# Designing an antibody Fv against the toxin HigB-2

Target, toxin HigB-2 from Alphaproteobacteria: MTRLQTVVELPEFQRRAKAIMSEQEREAAINYIAGNPDDGVSLGGGLRKIRIPRVGGGKSGGFRTLYVFGGNHMPIFLITVFAKNEKANLSKAEQAAAVEMSKALVARYGDAP

Starting Fv: VH: QVQLQESGPGLVKPSETLSLTCTVSGFSVSSYSLHWVRQAPGKGLEWLGVINPSGNTYYNTPFTSRLTISVDTSKNQFSLKLSSVTAADTAVYYCARLNPPSRFHWGQGTLVTVSS VL: EIVLTQSPDFQSVTPKEKVTITCRASQSLLFNLHWYQQKPDQSPKLLIKHAALLESGIPSRFSGSGSGTDFTLTINSLEAEDAATYYCQQLSDNSATFGQGTKLEIK

Predicted starting complex, target first:
């Protein structure tokens, strides 16, 4: 069963998505993540990453999206997106910062009565 | 309790080597990234370099030819050597430990004056 | 390698005013930007970590925002004790770079 949750784009995601994705690709990625929030690989603290295939049938790559999934009772927060060939992995410092941001978001929104 | 304390000569002559030691307590120098930062009088903070737990060192570009950072695990100390100093190297020098992911624990700082 | 440029370099301010300090990075940092306060004869004090997260014990009048290359420190209602120099700092696996600093003085 596909779950649909509210999705919030953080400013870094908005800026990156505008730079590297078509509007069709952006909408498709958002809809996929909203319906499949568990599909991403967990990086800890609610932070996940997921690969989204590029629209258009080419074999040339896709997108990696970082997002926060803290459960069904809070929004999914889209943190950033990379083109596949742009950046293989986050640096240790980048990942630590993203995990801390994710933990803060989960702490703020995850236990709302 | 984490503490760091800088020590060394307060006056160094031009062209000589500035040498400082940071004595630490509450942690092992082998377990954390250890940094040196300086601040010339009336100027901003300037990062000098780091030594990581792996023993690898990284130096800010202007200092790559003059700067050595090292650890002495038996004394639980780490040190800075800056060769060929000039008056421009007059500054307060701080040692600091990085508490991951982002918090530094700072020493009190020590003024080193480079003068004839 | 990474250059941080703050604006302004100096600002003379009246208590209770809102103060905004900016930091621009020469390359994207994601959220890996921190803000420090330094008073005369003191070590730097961490205010904001990871662009927007308030450090424990820091008054709520301080806030941070931004990501990527453009970051902002805001003091919503300046107090006299906030007269200090403020630095942005990037912290990567192998470097720590500071902005040139912004000095705030009370009118």
């Amino acid at each position: 069963m596909t779950r649909l949750q509210t999705v919030v784009e953080l400013p870094e995601f908005q800026r990156r998505a505008k730079a590297i994705m078509s509007e069709q690709e952006r909408e498709a990625a958002i809809n996929y993540i909203a319906g499949n929030p568990d599909d991403g690989v967990s990086l800890g603290g609610g932070l996940r990453k997921i690969r989204i295939p590029r629209v258009g049938g080419g074999k040339s790559g896709g997108f990696r999206t970082l997002y926060v999934f803290g459960g069904n009772h809070m929004p999914i927060f889209l943190i950033t997106v990379f083109a596949k060939n742009e950046k293989a992995n986050l640096s240790k410092a980048e990942q630590a910062a993203a995990v801390e941001m994710s933990k803060a978001l989960v702490a703020r929104y995850g236990d709302a009565p | 309790q984490v503490q760091l304390q800088e020590s060394g000569p307060g006056l160094v002559k031009p062209s000589e080597t500035l040498s400082l030691t940071c004595t630490v307590s509450g942690f092992s120098v082998s377990s954390y990234s250890l940094h040196w930062v300086r601040q010339a009088p009336g100027k901003g903070l300037e990062w000098l370099g780091v030594i990581n737990p792996s023993g690898n060192t990284y130096y800010n570009t202007p200092f790559t030819s003059r700067l050595t950072i090292s650890v002495d695990t038996s004394k639980n100390q780490f040190s800075l050597k800056l060769s060929s100093v000039t008056a421009a190297d007059t500054a307060v020098y701080y040692c600091a430990r990085l508490n991951p992911p982002s918090r530094f624990h700072w020493g009190q700082g020590t003024l080193v004056t480079v003068s004839s | 390698e990474i250059v941080l440029t703050q604006s302004p370099d100096f600002q003379s301010v009246t208590p209770k005013e809102k103060v905004t300090i900016t930091c621009r990075a020469s390359q994207s940092l994601l959220f890996n930007l921190h803000w420090y306060q330094q008073k005369p004869d003191q070590s730097p004090k961490l205010l904001i970590k990871h662009a927007a997260l308030l450090e424990s014990g820091i008054p709520s009048r301080f806030s941070g925002s931004g990501s990527g290359t453009d970051f902002t420190l805001t003091i919503n209602s300046l107090e006299a004790e906030d007269a200090a120099t403020y630095y942005c700092q990037q912290l990567s696996d192998n470097s720590a770079t500071f902005g040139q600093g912004t000095k705030l003085e009370i009118k």

All structures and outcomes described here were computed rather than measured, and real binding may differ.

## The light chain around target M101

Incorporating L:L53Y in CDR-L2 and L:L91M in CDR-L3 was predicted to reduce affinity sharply. (H: and L: mark the binder's heavy and light chains, each numbered sequentially; target residues have no prefix.) L:L53 had rested against target E100, M101 and A104, while L:L91 only grazed A93. The mutant could not be placed reliably on the target. Tyrosine may have been too bulky for that helical surface, but its effect could not be separated from the methionine's. The starting design was kept.

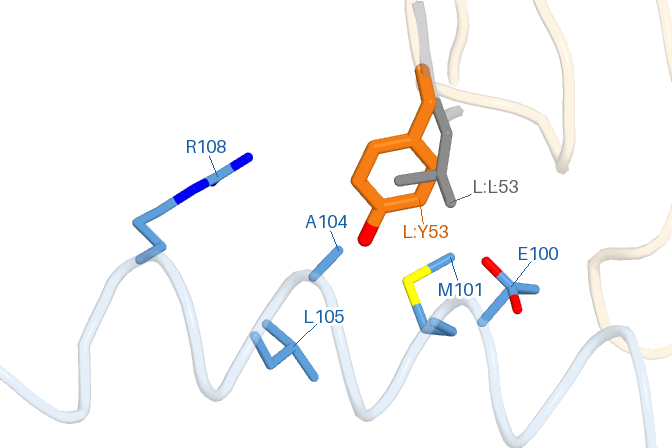
L:L53Y laid onto the earlier design's pose near target E100, M101 and A104, with the old side chain gray, the new one orange and target residues blue. Dashes in these pictures mark polar contacts in a single prediction; the text goes by what most predictions agree on, which may be fewer bonds.

The next mutant paired H:N52D in CDR-H2 with L:F31Y in CDR-L1. Put simply, it was expected to stick less tightly. H:N52 had made no lasting contact, whereas L:F31 lay against target I79 and M101. No dependable binding mode emerged. Burying a hydroxyl among nonpolar side chains is usually costly, which could explain the result, although the new heavy-chain charge may also have mattered. Both mutations were dropped.

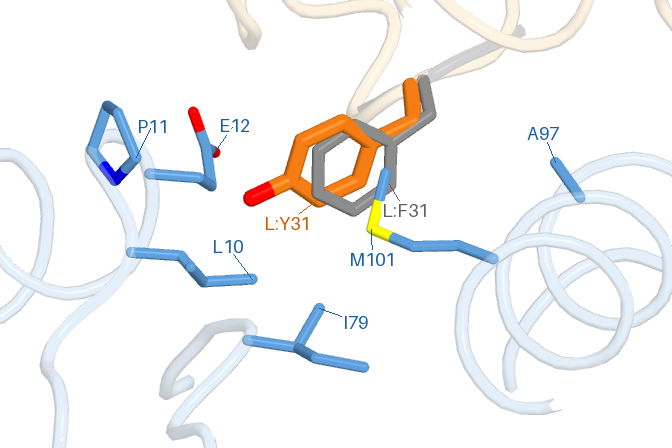
L:F31Y with target I79, A97, M101 and nearby residues.

Predicted binding after L:A52M in CDR-L2: improved. Like the alanine, the methionine only brushed target M101, but its surroundings shifted. L:H50 gained contact with M101, L:S28 formed a hydrogen bond to R15, and L:S67 exchanged its hydrogen bond to E12 for contact with P11. L:L53 lost contact with E100. The benefit may therefore have come from how the light chain settled as a whole. This mutant became the best design so far.

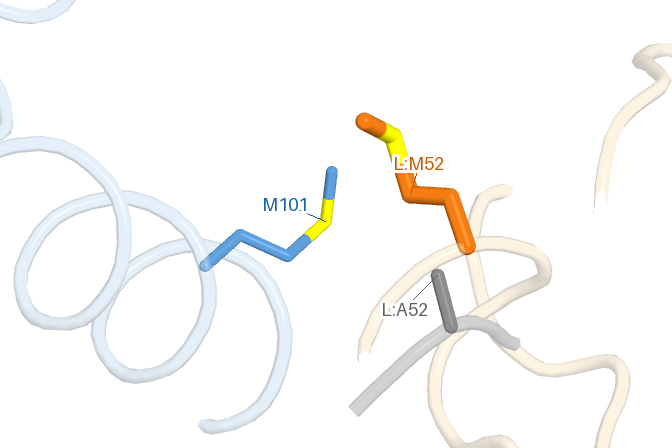
L:A52M beside target M101.

## CDR-L1, CDR-H3 and their neighbors

Note that L:L29V in CDR-L1, combined with L:S92D in CDR-L3, was expected to weaken the complex. The valine lost the leucine's faint contact with target E12, while the aspartate formed a hydrogen bond to S91 that the serine had lacked. L:S28 switched its hydrogen bond from R15 to E12, L:L30 left E12, and H:P101 left E100. New contacts from L:F31 to A97 and from L:N32 to A93 apparently did not compensate, and the pair was discarded.

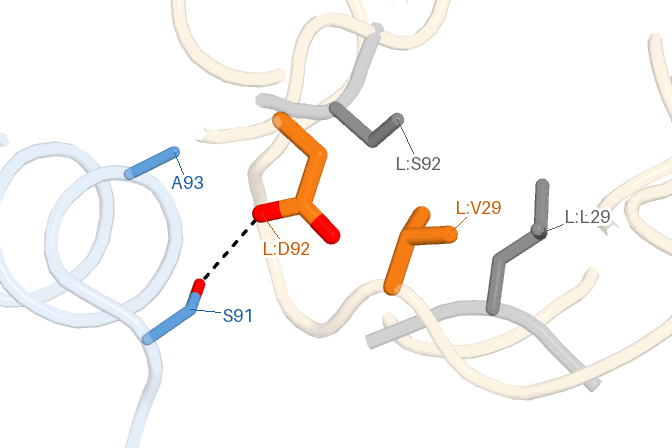
L:S92D and L:L29V, with target S91 and A93.

Incorporating H:P101G in CDR-H3 together with L:S92D was predicted to reduce affinity. The proline had sat against target A96 and E100, which glycine, having no side chain, only skimmed. L:D92 again bonded to S91, and the gains elsewhere included a salt bridge from H:R103 to E100. However, L:L30 lost E12 and L:H50 lost M101. Lost packing may have outweighed the added polar contacts, though neither mutation could be blamed individually. The mutant was set aside.

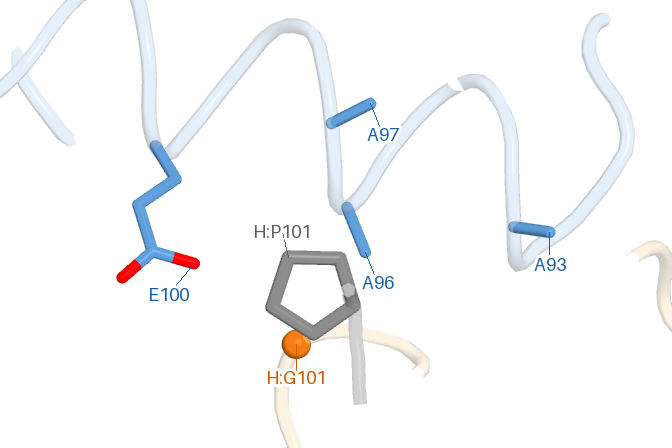
H:P101G near target A93, A96, A97 and E100.

L:L29V was then tried alone. Put simply, it made the modelled binder stick far less tightly. The glancing contact with target E12 disappeared, as did the hydrogen bond from L:S28 to R15 and a salt bridge from L:K49 to E100, although L:L53 regained E100. Such a large effect from a marginal contact suggested that the leucine supported the shape of CDR-L1. The milder loss in the earlier pairing also hinted that L:S92D had offset some damage. The leucine stayed.

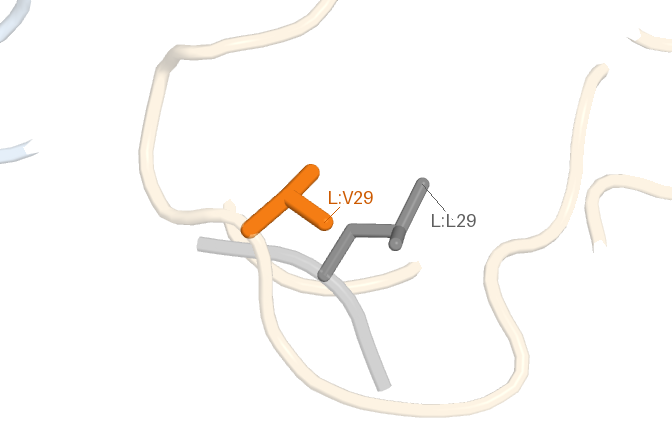
L:L29V, with no target residue close enough to be drawn.

Predicted binding after L:S28Y in CDR-L1 and L:L53A in CDR-L2: greatly reduced. The serine had hydrogen-bonded to target R15, and the leucine had covered M101 and A104. The mutant had no trustworthy placement, so its contacts could not be read. A large ring may have crowded the area near R15, or alanine may have left the nonpolar patch uncovered. Neither mutation was retained.

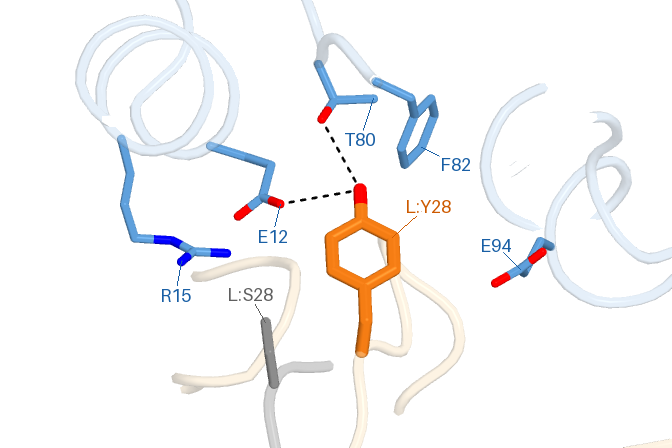
L:S28Y with target E12, R15, T80, F82 and E94.

Note that H:L98W and H:P101G, both in CDR-H3, were together expected to strengthen the complex. The tryptophan just reached target A93, where the leucine had made no stable contact, and the glycine again loosened the hold on A96 and E100. H:P100 now lay against K92 and A93, and L:N32 hydrogen-bonded to the A93 backbone. The links from L:S28 to R15 and from L:K49 to E100 were lost. A larger residue and a more flexible backbone may have reseated the loop, but neither was tested alone. Both joined L:A52M in the best design so far.

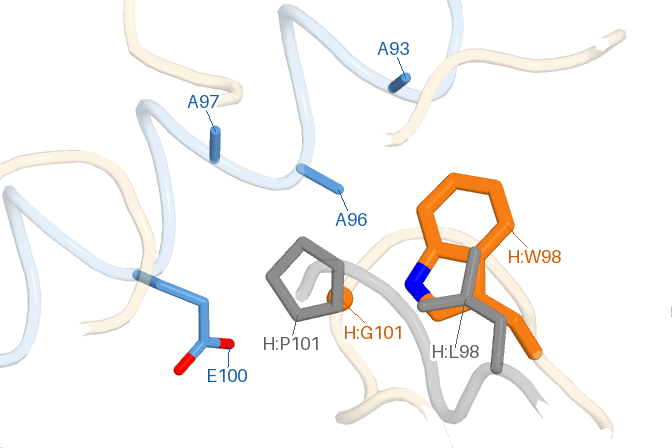
H:P101G and H:L98W alongside target A93, A96, A97 and E100.

## The light-chain loops and CDR-H2

Incorporating L:F31I in CDR-L1 and L:D93E in CDR-L3 was predicted to cut affinity severely. The phenylalanine had contacted target E12, I79 and M101, and the aspartate had hydrogen-bonded to the A93 backbone. The Fv now adopted a different pose, with L:I31 against V8, F77 and Y109 and L:E93 grazing R3 and L4. Both mutations preserved general chemical character, so side-chain shape or length probably mattered in at least one position. The pair was rejected.

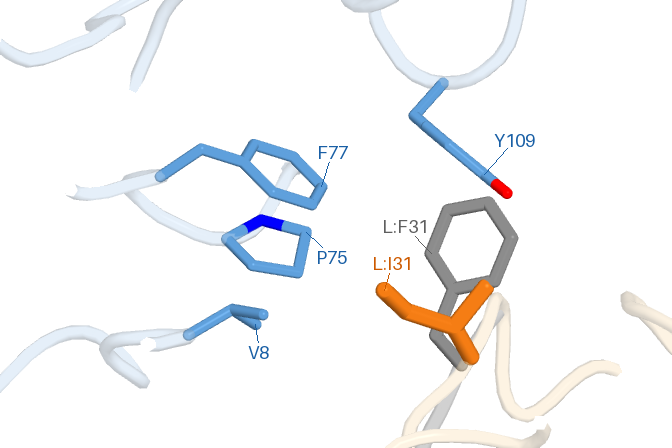
L:F31I with the old binder laid onto the new pose, near target V8, P75, F77 and Y109.

Another mutant carried H:Y58F in CDR-H2. Put simply, it was expected to stick about as well as before. Neither ring engaged the target consistently, so the hydroxyl appeared to contribute little to the interface. The tyrosine was kept.

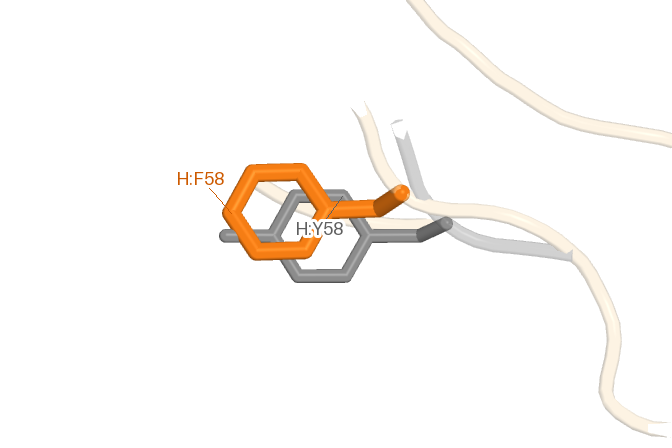
H:Y58F, with no target residue near enough to show.

Predicted binding after L:D93L in CDR-L3: greatly reduced. Leucine resembles aspartate in shape, but its side chain cannot accept a hydrogen bond. The bond to the target A93 backbone vanished, the leucine found no lasting partner, and the Fv changed pose. This single mutation suggested that the aspartate helped fix the binder's orientation. Carboxylates generally suit the exposed backbone NH groups at the start of a helix, which is where A93 sat. L:D93 remained.

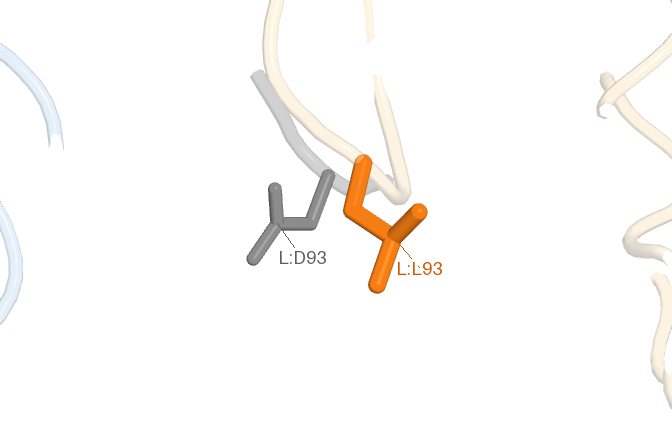
L:D93L with the old binder laid onto the new pose and no target residue close enough to be drawn.

Note that L:L30N in CDR-L1 was expected to weaken the complex substantially. The leucine had nestled among target E12, T80 and E94, and with asparagine no convincing arrangement was found. Although these target residues are polar, their side chains also offer carbon surfaces, which a leucine probably covered better than a polar amide could. The mutation was not carried forward.

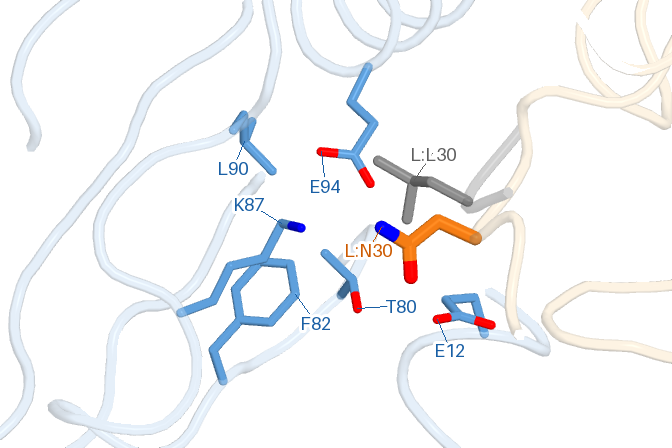
L:L30N laid onto the earlier design's pose, among target residues including E12, T80, L90 and E94.

Incorporating H:G101Y in CDR-H3 and L:N32K in CDR-L1 was predicted to lower affinity by a wide margin. The glycine had lightly touched target A96 and E100, while the asparagine had lain against A93 and bonded to its backbone. The mutant's position on the target was uncertain. Either larger side chain could have crowded the helix, and lysine may have forfeited the backbone bond. Both mutations were abandoned.

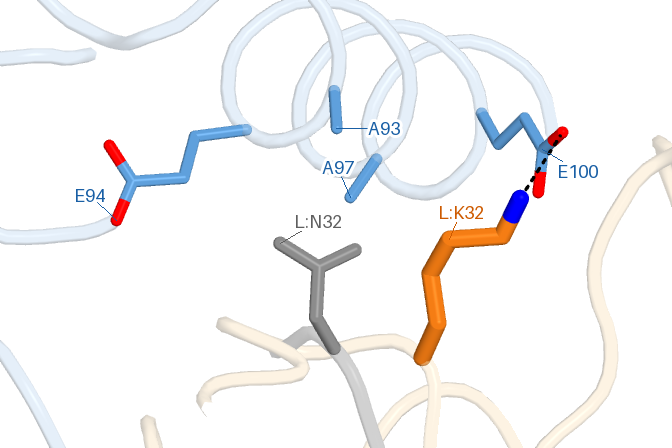
L:N32K near target A93, E94, A97 and E100.

L:H50Y and L:M52V were combined in CDR-L2. Put simply, they made the modelled binder stick much less tightly. Tyrosine kept the histidine's contacts with target A97 and E100, and valine kept the contact that methionine by then made with M101. The contacts did not explain the loss. The best design so far was unchanged.

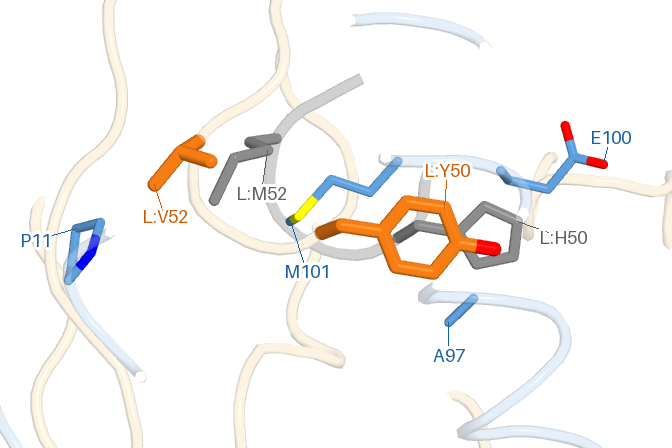
L:H50Y and L:M52V with target P11, A97, E100 and M101.

## Around target L90 to E94, and the periphery

Predicted binding after H:S33Y in CDR-H1 and L:S92D in CDR-L3: improved. The tyrosine brushed target K92, where the serine had had no regular partner. The aspartate replaced a slight contact with A93 by a hydrogen bond to S91. L:S28 regained R15, L:L30 reached L90, and the L:G68 backbone bonded to E12 in place of L:S67. At A93, H:P100 lost its contact and L:N32 its hydrogen bond. The S91 bond had also appeared in mutants that fared worse, so its value probably depended on the accompanying mutation. The pair was adopted into the best design so far.

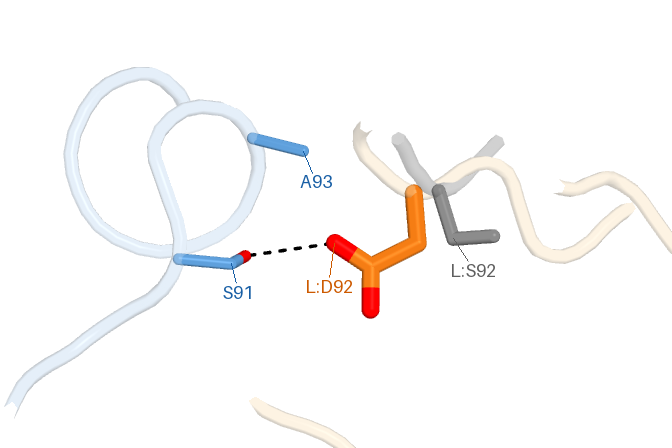
L:S92D beside target S91 and A93.

Note that L:L91A in CDR-L3 was expected to weaken the complex. Both side chains only skimmed target A93, but with alanine L:S28 lost R15 and L:L30 lost L90 and E94, while L:S67 recovered its bond to E12. The leucine's bulk may have braced neighboring CDR-L1. It was retained.

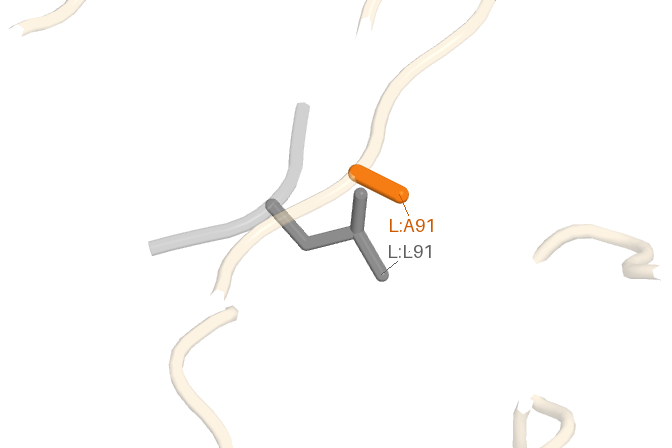
L:L91A, with no target residue within drawing distance.

Incorporating L:L29I and L:L30Y in CDR-L1 was predicted to reduce affinity steeply. Isoleucine lost the light touch on target E12, as valine had. Tyrosine kept T80 and E94 but exchanged L90 for E12, while L:N32 gained E94 and L:S67 bonded to E12. A beta-branched residue at L:29 may again have disturbed the loop, or losing the nonpolar contact with L90 may have been costly. Neither cause was isolated, and both leucines stayed.

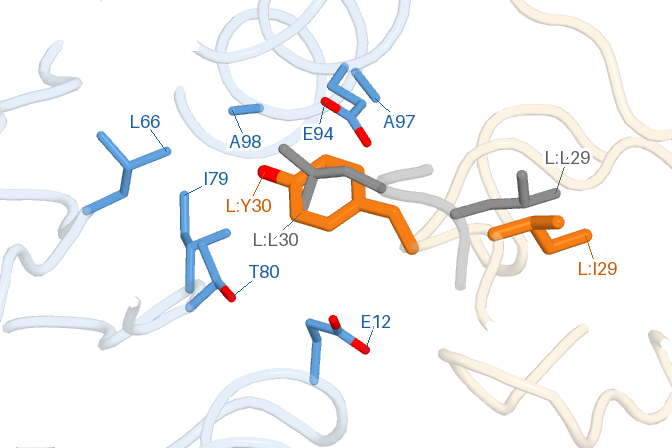
L:L30Y and L:L29I among target residues including E12, I79, T80 and E94.

H:R103P was tried in CDR-H3. Put simply, the mutant was expected to stick about as tightly as the best design so far. Neither residue held a persistent target contact in this background, so there was no salt bridge to E100 to lose. The arginine was left in place.

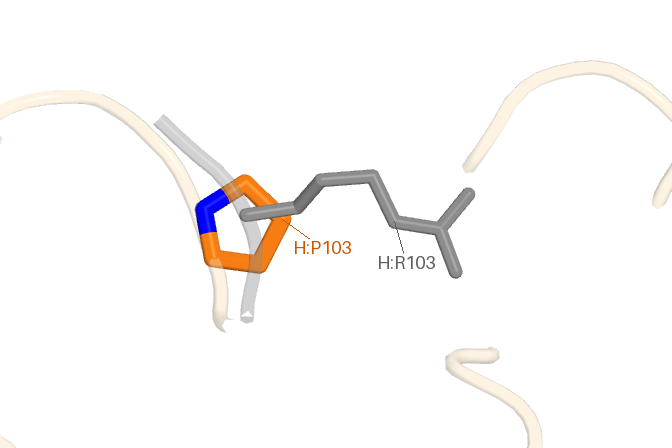
H:R103P, with no target residue close enough to appear.

## The interface as a whole

The best design overall carried H:S33Y, H:L98W, H:P101G, L:A52M and L:S92D. It was predicted to bind far better than the starting Fv, with moderate confidence in the modelled interface.

Final Fv: VH: QVQLQESGPGLVKPSETLSLTCTVSGFSVSSYYLHWVRQAPGKGLEWLGVINPSGNTYYNTPFTSRLTISVDTSKNQFSLKLSSVTAADTAVYYCARWNPGSRFHWGQGTLVTVSS VL: EIVLTQSPDFQSVTPKEKVTITCRASQSLLFNLHWYQQKPDQSPKLLIKHAMLLESGIPSRFSGSGSGTDFTLTINSLEAEDAATYYCQQLDDNSATFGQGTKLEIK

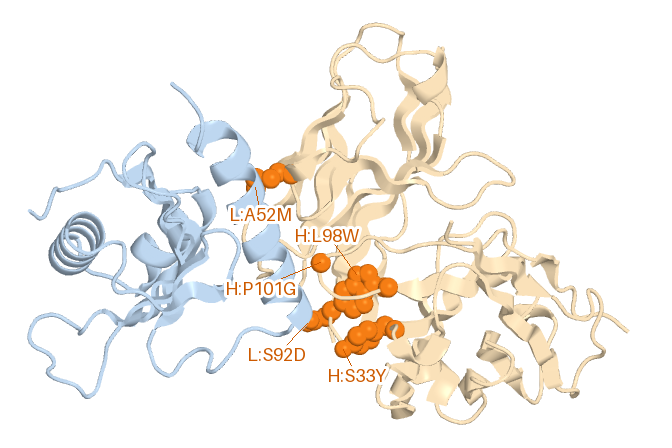
The final complex, with the target pale blue, the binder pale orange and side chains that differ from the start shown as orange spheres.

The predictions favored an interface carried mainly by the light chain, with closely fitted, largely nonpolar side chains at its center. L:L30 met target T80, L90 and E94, and L:F31 met I79 and M101. Along the target helix, L:H50 covered A97 and E100, L:M52 covered M101, and L:L53 covered E100 and A104.

Around that center, short polar side chains were favored: L:D93 for the backbone of target K92 and A93, L:D92 for S91, and L:S28 for R15. Framework residues L:S67 and L:G68 engaged E12. The heavy chain supplied rings, H:W98 against A93 and H:P100 against K92. The gains from H:W98 with H:G101, and from H:Y33 with L:D92, were seen only as pairs.

The predictions argued against a polar amide at L:30, a nonpolar replacement for L:D93, and shortening L:L29 or L:L91, which mattered despite minimal target contact. Tyrosine in the light-chain contact positions also fared poorly, though always alongside another mutation. The changes tried at H:58 and H:103, which lacked lasting target contacts, offered no expected gain.